# Side-chain substitutions in a minibinder against camelid Gastrokine-1

Target, Gastrokine-1 from Camelidae: MKFTIVFAGLLGAFLTPAFADYNINVSDEDNSGGSGQQSVSVNNEHNVANVDNNNGWGSWNSLWDYETGFAVTRLFHKKVCIVHKMNKEVMPSLQALDALVKEKKGKGPGGPPPKGLMYSVSHNKVNDLDKFGKSIVTMCKGVPTYMAEEIQGESLILYSEKCFITNILWILNISFCGETVEY

Starting minibinder: MKLTNIYKAGNGYYIFDFIKDDGSKALLRVKSLDSPYLKKFKEKHPDYFEGYDKFLKKALASQ

Here is the predicted structure of the unmutated complex.
């Protein structure tokens, strides 16, 4: 390799890759859905994380935009997008996510229990996606999009319309609740 | 409504899973087992908490 191996190799060891992509098989704890696959991509250049969950009828895709502080989840069978403000006290930083994904890929579901977030999804469509940033606009253009607000504190949550639960690699569970996500 | 599980989430909440008579789910989320919200809910609906000691013992043994 070039002389840059001494410095560029060390720089390569010190530099986070601009893009990393991980594929992890997740097991279904009951037999009703079978096993799924998650793909996690980390884009350090644009400060975006993307999680794809391939689970048949329950398939979804989430994009976390650390630049704007918004996240979006697209539910494939419902053909809707749900946008919410990121809870950065609970959701990992982009670097922490990369490290946690590597750890979970090696160890599987063991370790601390996942953290939980819950959101109430609005009945009203969002009229203008531009405030959420280009990544979210691109993902959800032409798709009905709803804002969700985090459910804070102690609460009883009735699944009368159902919640849709996104499980990210035994790290984080994000539940979206309301008529919009009812299956 | 019938209690089906108790566990502690990674961000410290205690989660109480219930199943309703129609088979749908409900969830009670509290910050501690001494929560006044939990106490009031149990007083109002003692029948929902059949098996509470069993599920609590299981949840505490997992820590």
């Amino acid at each position: 390799m070039k002389f840059t191996i001494v410095f560029a190799g060390l720089l390569g060891a010190f530099l986070t890759p601009a893009f990393a992509d991980y594929n992890i098989n997740v097991s279904d704890e009951d037999n009703s859905g079978g096993s799924g696959q998650q793909s996690v991509s980390v884009n350090n250049e644009h400060n975006v994380a993307n999680v794809d969950n391939n689970n048949g009828w329950g398939s979804w895709n989430s994009l976390w935009d650390y630049e704007t502080g918004f996240a979006v989840t697209r539910l494939f069978h419902k053909k809707v997008c749900i946008v919410h403000k990121m809870n950065k006290e609970v959701m990992p930083s982009l670097q922490a996510l990369d490290a946690l994904v590597k750890e979970k890929k090696g160890k599987g579901p063991g370790g601390p229990p996942p953290k939980g977030l819950m959101y109430s999804v609005s009945h009203n469509k969002v009229n203008d996606l531009d405030k959420f940033g280009k990544s979210i606009v691109t993902m959800c253009k032409g798709v009905p999009t709803y804002m969700a607000e985090e459910i804070q504190g102690e609460s009883l949550i009735l699944y009368s319309e159902k919640c849709f639960i996104t499980n990210i690699l035994w790290i984080l569970n994000i539940s979206f609740c309301g008529e919009t996500v009812e299956y | 409504m019938k209690l089906t599980n108790i566990y502690k989430a990674g961000n410290g909440y205690y989660i109480f899973d219930f199943i309703k008579d129609d088979g749908s789910k409900a969830l009670l989320r509290v910050k501690s087992l001494d929560s006044p919200y939990l106490k009031k809910f149990k007083e109002k609906h003692p029948d929902y908490f059949e098996g509470y000691d069993k599920f609590l013992k299981k949840a505490l043994a997992s820590q």

All structures and binding effects below were computed, and only experiments could confirm them.

## 1. Ala9→Leu + Asp17→Asn + Ser24→Glu + Lys31→Glu

This mutant was predicted to bind better than the starting design and became the running best. In the binder's first strand, Ala9 had only grazed target Pro113 and Pro114, whereas the longer Leu9 rested against target Gly116. Asn17 made no steady contact, and Glu24 merely brushed target Tyr159, against which binder Lys25 no longer lay. Loop residue Glu31 kept the packing and backbone hydrogen bond with target Glu154, despite bringing like charges together. Better packing by Leu9 may have helped, but no substitution was tested separately.

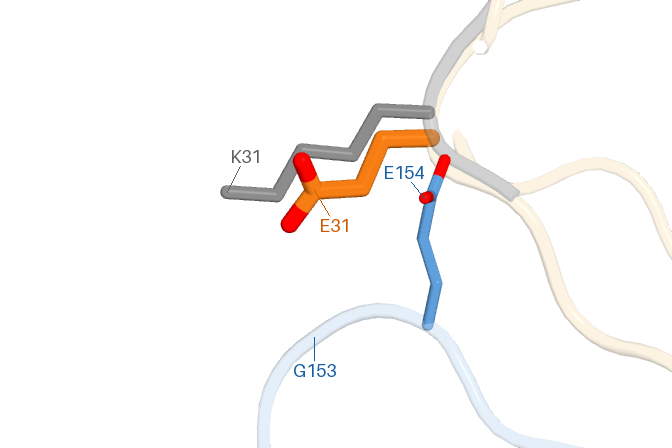
Binder Lys31→Glu beside target Gly153 and Glu154, with the old side chain gray, the new one orange and target residues blue. In every panel, a dashed line is a polar contact in that particular model; the text goes by what most predictions agree on, which may be fewer bonds.

## 2. Lys8→Ser

Serine at this first-strand position was expected to reduce affinity sharply, and it was not kept. Lys8 had made only glancing contact with target Pro113, yet the mutant could not be placed reliably on the target. So light a contact did not explain the loss.

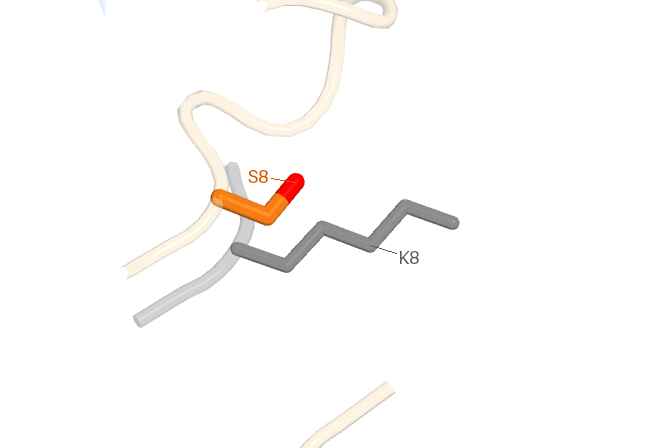
Binder Lys8→Ser, with no target residue near enough to be drawn.

## 3. Asn11→His + Ser32→Gln + Ser35→Asn + Phe41→Pro

Together these substitutions greatly underperformed in silico and were discarded. No dependable binding arrangement emerged. In the running best, loop residue Asn11 had lain against target Lys115 and hydrogen-bonded to the Gly116 backbone. Ser35 had hydrogen-bonded to target Glu154, which Ser32 only skimmed, and Phe41 had covered target Leu156. Proline would remove that aromatic surface and could disrupt the binder's first helix, although any of the changes might have contributed.

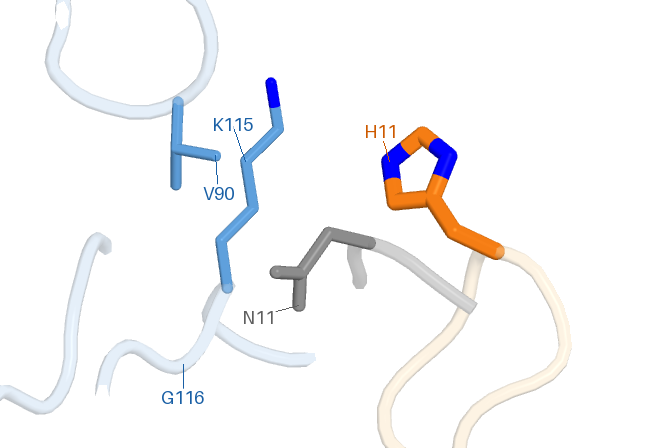
Binder Asn11→His near target Val90, Lys115 and Gly116, with the mutant laid onto the earlier design's pose.

## 4. Ala59→Leu

Ala59→Leu was predicted to boost binding and joined the running best. Neither residue, in the binder's second helix, touched the target steadily. An effect on the binder's own fold was possible, but the contacts offered no explanation.

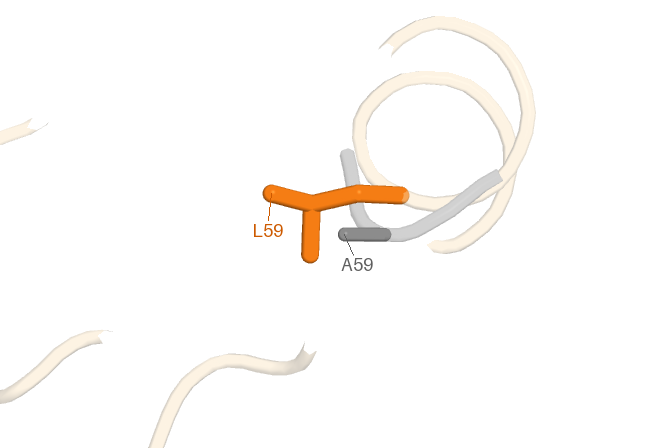
Binder Ala59→Leu, with no target residue close enough to be shown.

## 5. Arg29→Asn

This third-strand substitution was predicted to bind far worse and was rejected. Arg29 had hydrogen-bonded to the backbone of target Ile151 and Gly153. Asn29 retained the Gly153 bond, the packing with Met118 and the backbone pairing with Ser155, and added bonds to Ser155, but it lost Ile151.

The pose also shifted. Binder Leu9 moved from target Gly116 to Ile165 and Asn17 met target Glu161, while binder Gly10 and Asn11 lost contacts with target Pro114 and Lys115. Arginine's reach and multiple hydrogen-bond donors probably helped hold the original arrangement.

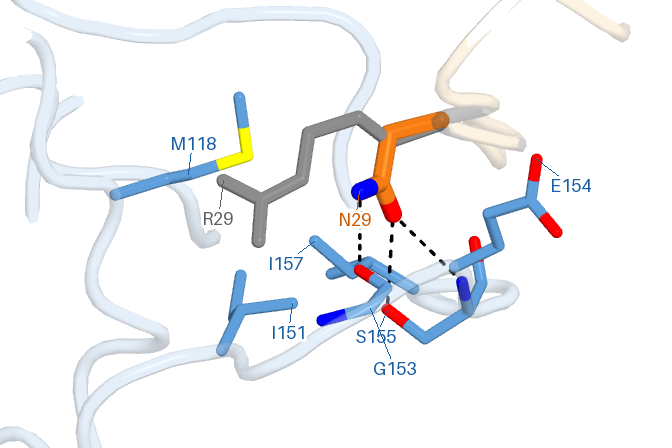
Binder Arg29→Asn among target Met118, Ile151, Gly153, Glu154, Ser155 and Ile157, with the old binder laid onto the new pose.

## 6. Leu9→Ala + Glu24→Ser + Arg29→Asn + Glu31→Lys

The combination was expected to reduce affinity severely, so the running best stood. The mutant had no credible pose. Three substitutions restored starting residues, replacing the binder side chains that had met target Gly116, Ser160 and Glu154. Lys31 offered a charge complementary to Glu154, but this did not rescue the design. Losing Arg29, already costly by itself, may have been enough to cause the drop.

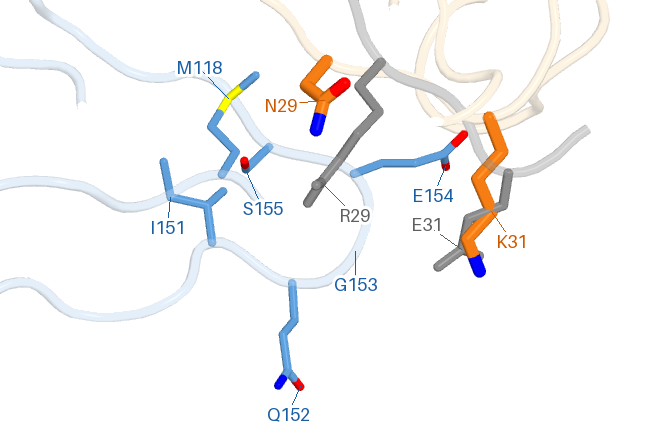
Binder Arg29→Asn and Glu31→Lys near target Met118, Ile151 and Gly153 to Ser155, along with Gln152.

## 7. Glu24→Gly

The glycine mutant outperformed the running best in silico and replaced it. Glu24, in the third strand, had leaned on target Ser160, while Gly24 only grazed Glu161. Its neighbors rearranged: the backbone of binder Lys25 exchanged its bond with target Tyr159 for bonds with Ser160, and binder Lys20 gained a bond to the Leu158 backbone. Glycine's flexibility may have allowed this fit, and removing an acid near target Glu161 may also have helped.

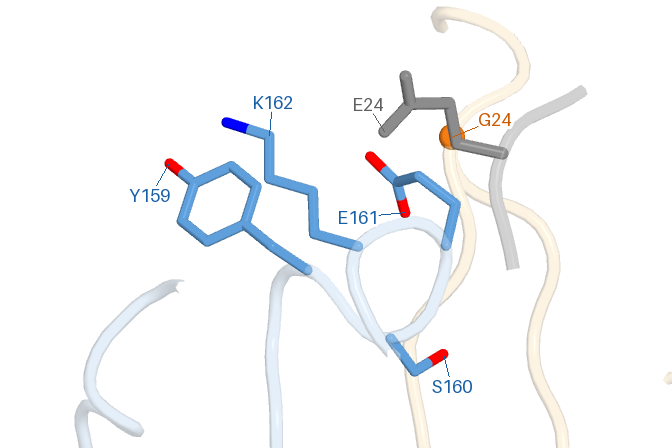
Binder Glu24→Gly beside target Tyr159, Ser160, Glu161 and Lys162.

## 8. Lys20→Met

Methionine at this second-strand position was predicted to diminish binding and was not adopted here. Unable to donate a side-chain hydrogen bond, it lost lysine's link to the target Leu158 backbone and only brushed Leu158 and Ser160. Binder Lys25 and Ala26 lost backbone bonds to target Glu161 and Ser160, respectively. New contacts from binder Lys25 and Leu27 to target Tyr159 apparently did not compensate.

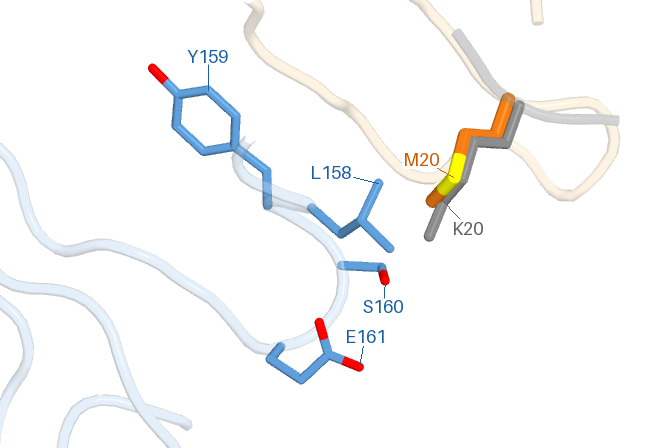
Binder Lys20→Met near target Leu158, Tyr159, Ser160 and Glu161.

## 9. Leu9→Tyr + Leu27→Trp

The pair underperformed in silico, and both leucines were retained. Tyr9 extended beyond target Gly116 to Lys115 and Asn173. Trp27 kept contact with target Met118 and reached Tyr159, Ser160, Cys163 and Ile165, but lost Leu27's packing and backbone pairing with Ile157. Backbone bonds from binder Lys25 and Ala26 to target Glu161 and Ser160 also disappeared. The larger rings seemed to gain surface at the expense of strand pairing, although their effects were not separated.

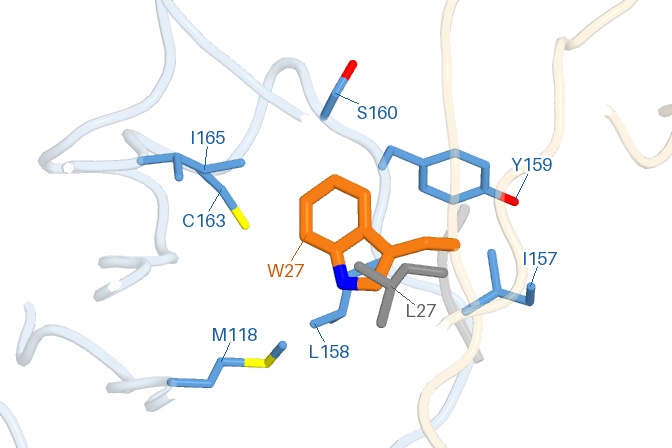
Binder Leu27→Trp among target Met118, Ile157 to Ser160, Cys163 and Ile165.

## 10. Arg29→Ala

Arg29→Ala was predicted to diminish binding greatly and was dropped. No trustworthy complex was obtained. A methyl group cannot replace arginine's hydrogen bonds to the backbone of target Ile151 and Gly153, which again suggested an anchoring role for the long side chain.

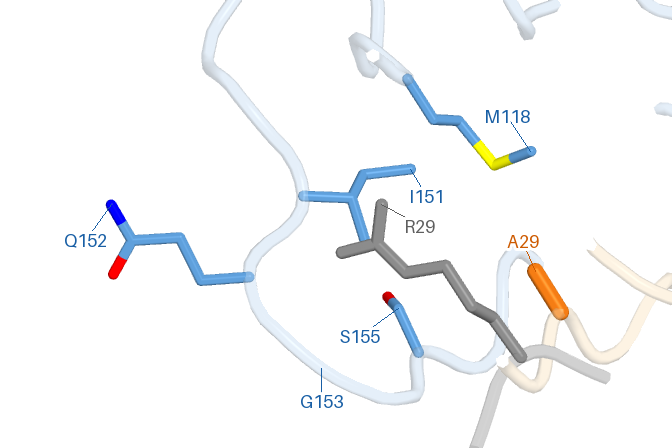
Binder Arg29→Ala near target Met118, Ile151, Gln152, Gly153 and Ser155.

## 11. Lys20→Leu

The leucine mutant was predicted to bind worse, leaving Lys20 in place. Leu20 traded the hydrogen bond with target Leu158 for nonpolar contact with Tyr159. Binder Lys25 gained backbone pairing with Tyr159, but Lys25 and Ala26 each lost a bond to target Ser160, and Leu27 lost its packing with Ile157. As with methionine, a hydrophobic side chain alone appeared insufficient to offset these losses.

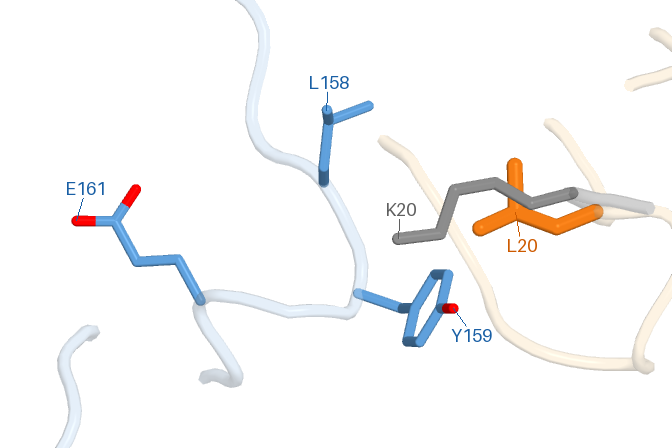
Binder Lys20→Leu near target Leu158, Tyr159 and Glu161.

## 12. Arg29→Asn

Repeated in the running best that now carried Gly24, Arg29→Asn was again expected to reduce affinity sharply and was rejected. This time the binder's position could not be established. The shorter amide presumably could not span the backbone sites at target Ile151 and Gly153 as arginine had.

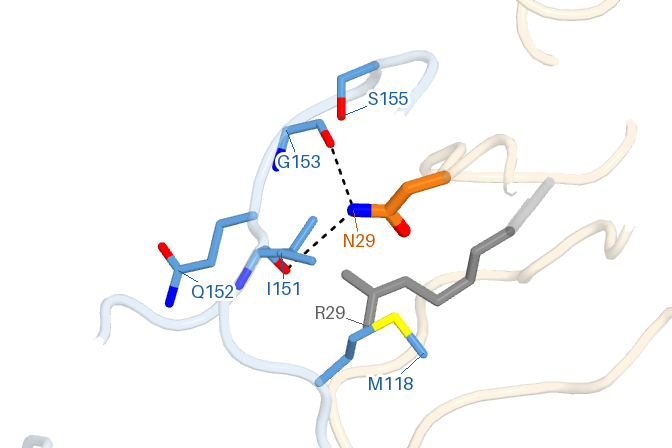
Binder Arg29→Asn beside target Met118, Ile151, Gln152, Gly153 and Ser155.

## 13. Lys20→Met + Val30→Ala

This pair was expected to enhance affinity, and both substitutions entered the running best. Met20 gave up the bond to target Leu158 and settled against Tyr159. Binder Asp22 now touched and hydrogen-bonded to that tyrosine, and Lys25 paired with its backbone. Binder Lys25 and Ala26 each lost a bond to target Ser160, and Leu27 lost its packing with Ile157. In the third strand, Ala30 only skimmed target Glu154, which valine had pressed against.

Because Lys20→Met alone had underperformed, Val30→Ala made the difference in this background. The smaller side chain may have let the strand settle so that Met20 and Asp22 could engage Tyr159, but it was never tested with Lys20.

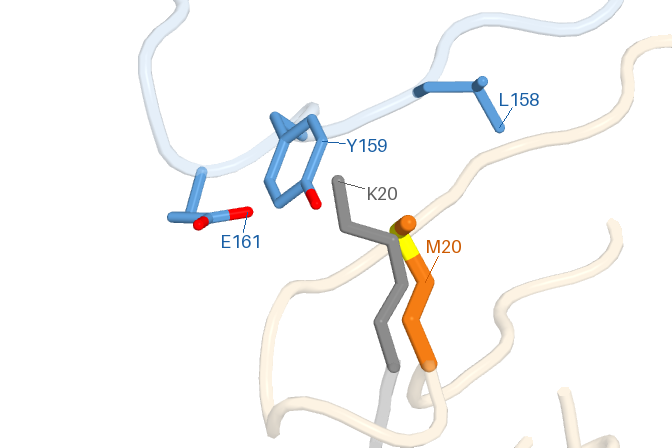
Binder Lys20→Met beside target Leu158, Tyr159 and Glu161.

## 14. Leu9→Ile + Asn11→Val + Tyr13→Arg + Ala26→Val

This mutant was predicted to bind much worse and was set aside. Its placement on the target was unresolved. Binder Leu9 and Ala26 had fitted against target Gly116 and Leu158, where side chains that branch close to the backbone might be crowded. Val11 could not reproduce asparagine's hydrogen bond to Gly116, and Arg13 replaced a second-strand tyrosine that had both covered target Gly153 and bonded to its backbone. The loss could not be assigned to one substitution.

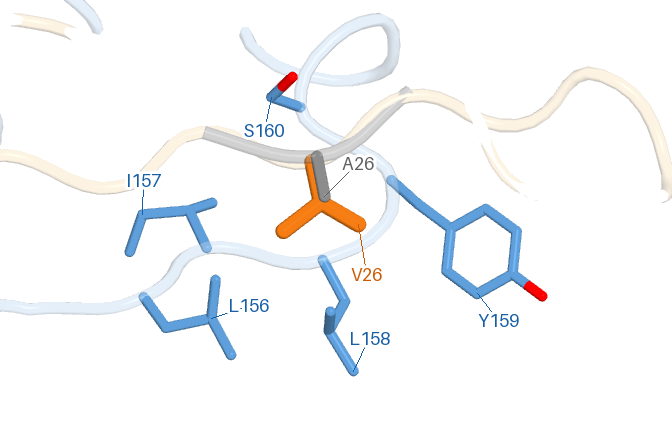
Binder Ala26→Val along target Leu156 to Ser160, with the mutant laid onto the earlier design's pose.

## 15. Lys25→Glu

Reversing this third-strand charge was predicted to diminish binding markedly, and lysine was kept. Glu25 preserved backbone pairing with target Tyr159 and Ser160 but lost both the packing and the backbone hydrogen bond with Glu161. Binder Arg29 gained contact with target Met118. Repulsion between Glu25 and Glu161 was a plausible cause of the drop.

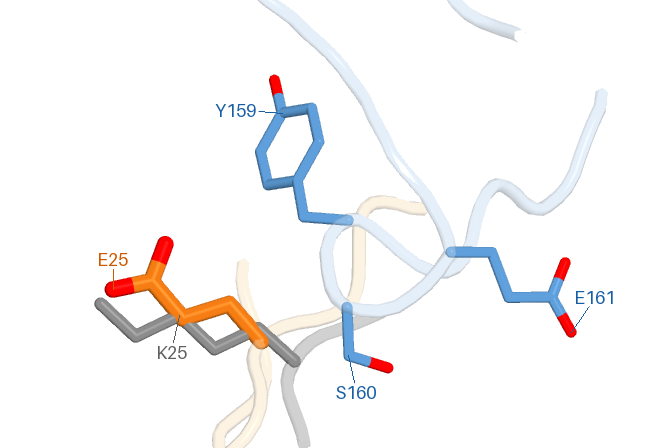
Binder Lys25→Glu near target Tyr159, Ser160 and Glu161.

## Final design and target preferences

Mutant 13 was the best design overall, with a confidently modelled interface and far better predicted binding than the start. It carried Ala9→Leu + Asp17→Asn + Lys20→Met + Ser24→Gly + Val30→Ala + Lys31→Glu + Ala59→Leu.

Final sequence: MKLTNIYKLGNGYYIFNFIMDDGGKALLRAESLDSPYLKKFKEKHPDYFEGYDKFLKKLLASQ

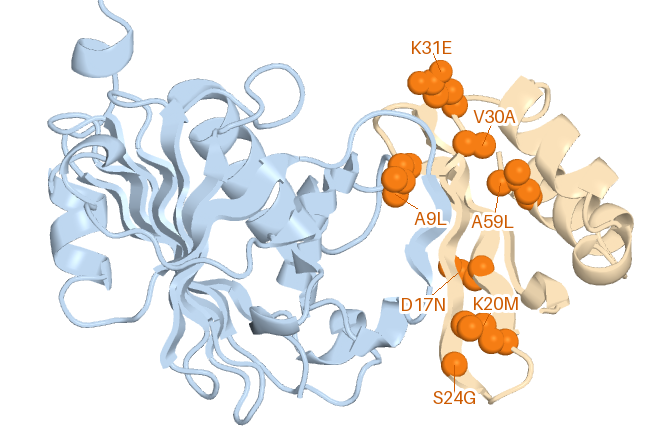
The final complex, with the target pale blue, the binder pale orange and side chains that differ from the start as orange spheres.

The predictions favored a binder strand running along target Ser155 to Ser160, paired through the backbone at binder positions 25, 27 and 29. The clearest side-chain preferences were Arg29, reaching the backbone of target Ile151 and Gly153, and Lys25 beside target Glu161. Glycine suited position 24, and Met20 was favored only alongside the small Ala30, when it joined Asp22 at target Tyr159.

The remaining contacts were not tested individually. Nonpolar binder residues Ala26, Leu27, Leu28 and Phe41 covered target Leu158, Met118 and Leu156, while Leu9, Gly10 and Asn11 held target Pro114 to Gly116. Binder Tyr13, Glu31, Ser35 and Tyr37 supplied hydrogen bonds around target Gly153 to Leu156.

The predictions argued against shortening Arg29, placing an acid at position 25, replacing Lys8 with serine, making position 20 hydrophobic on its own, and introducing large aromatic rings at positions 9 and 27 together.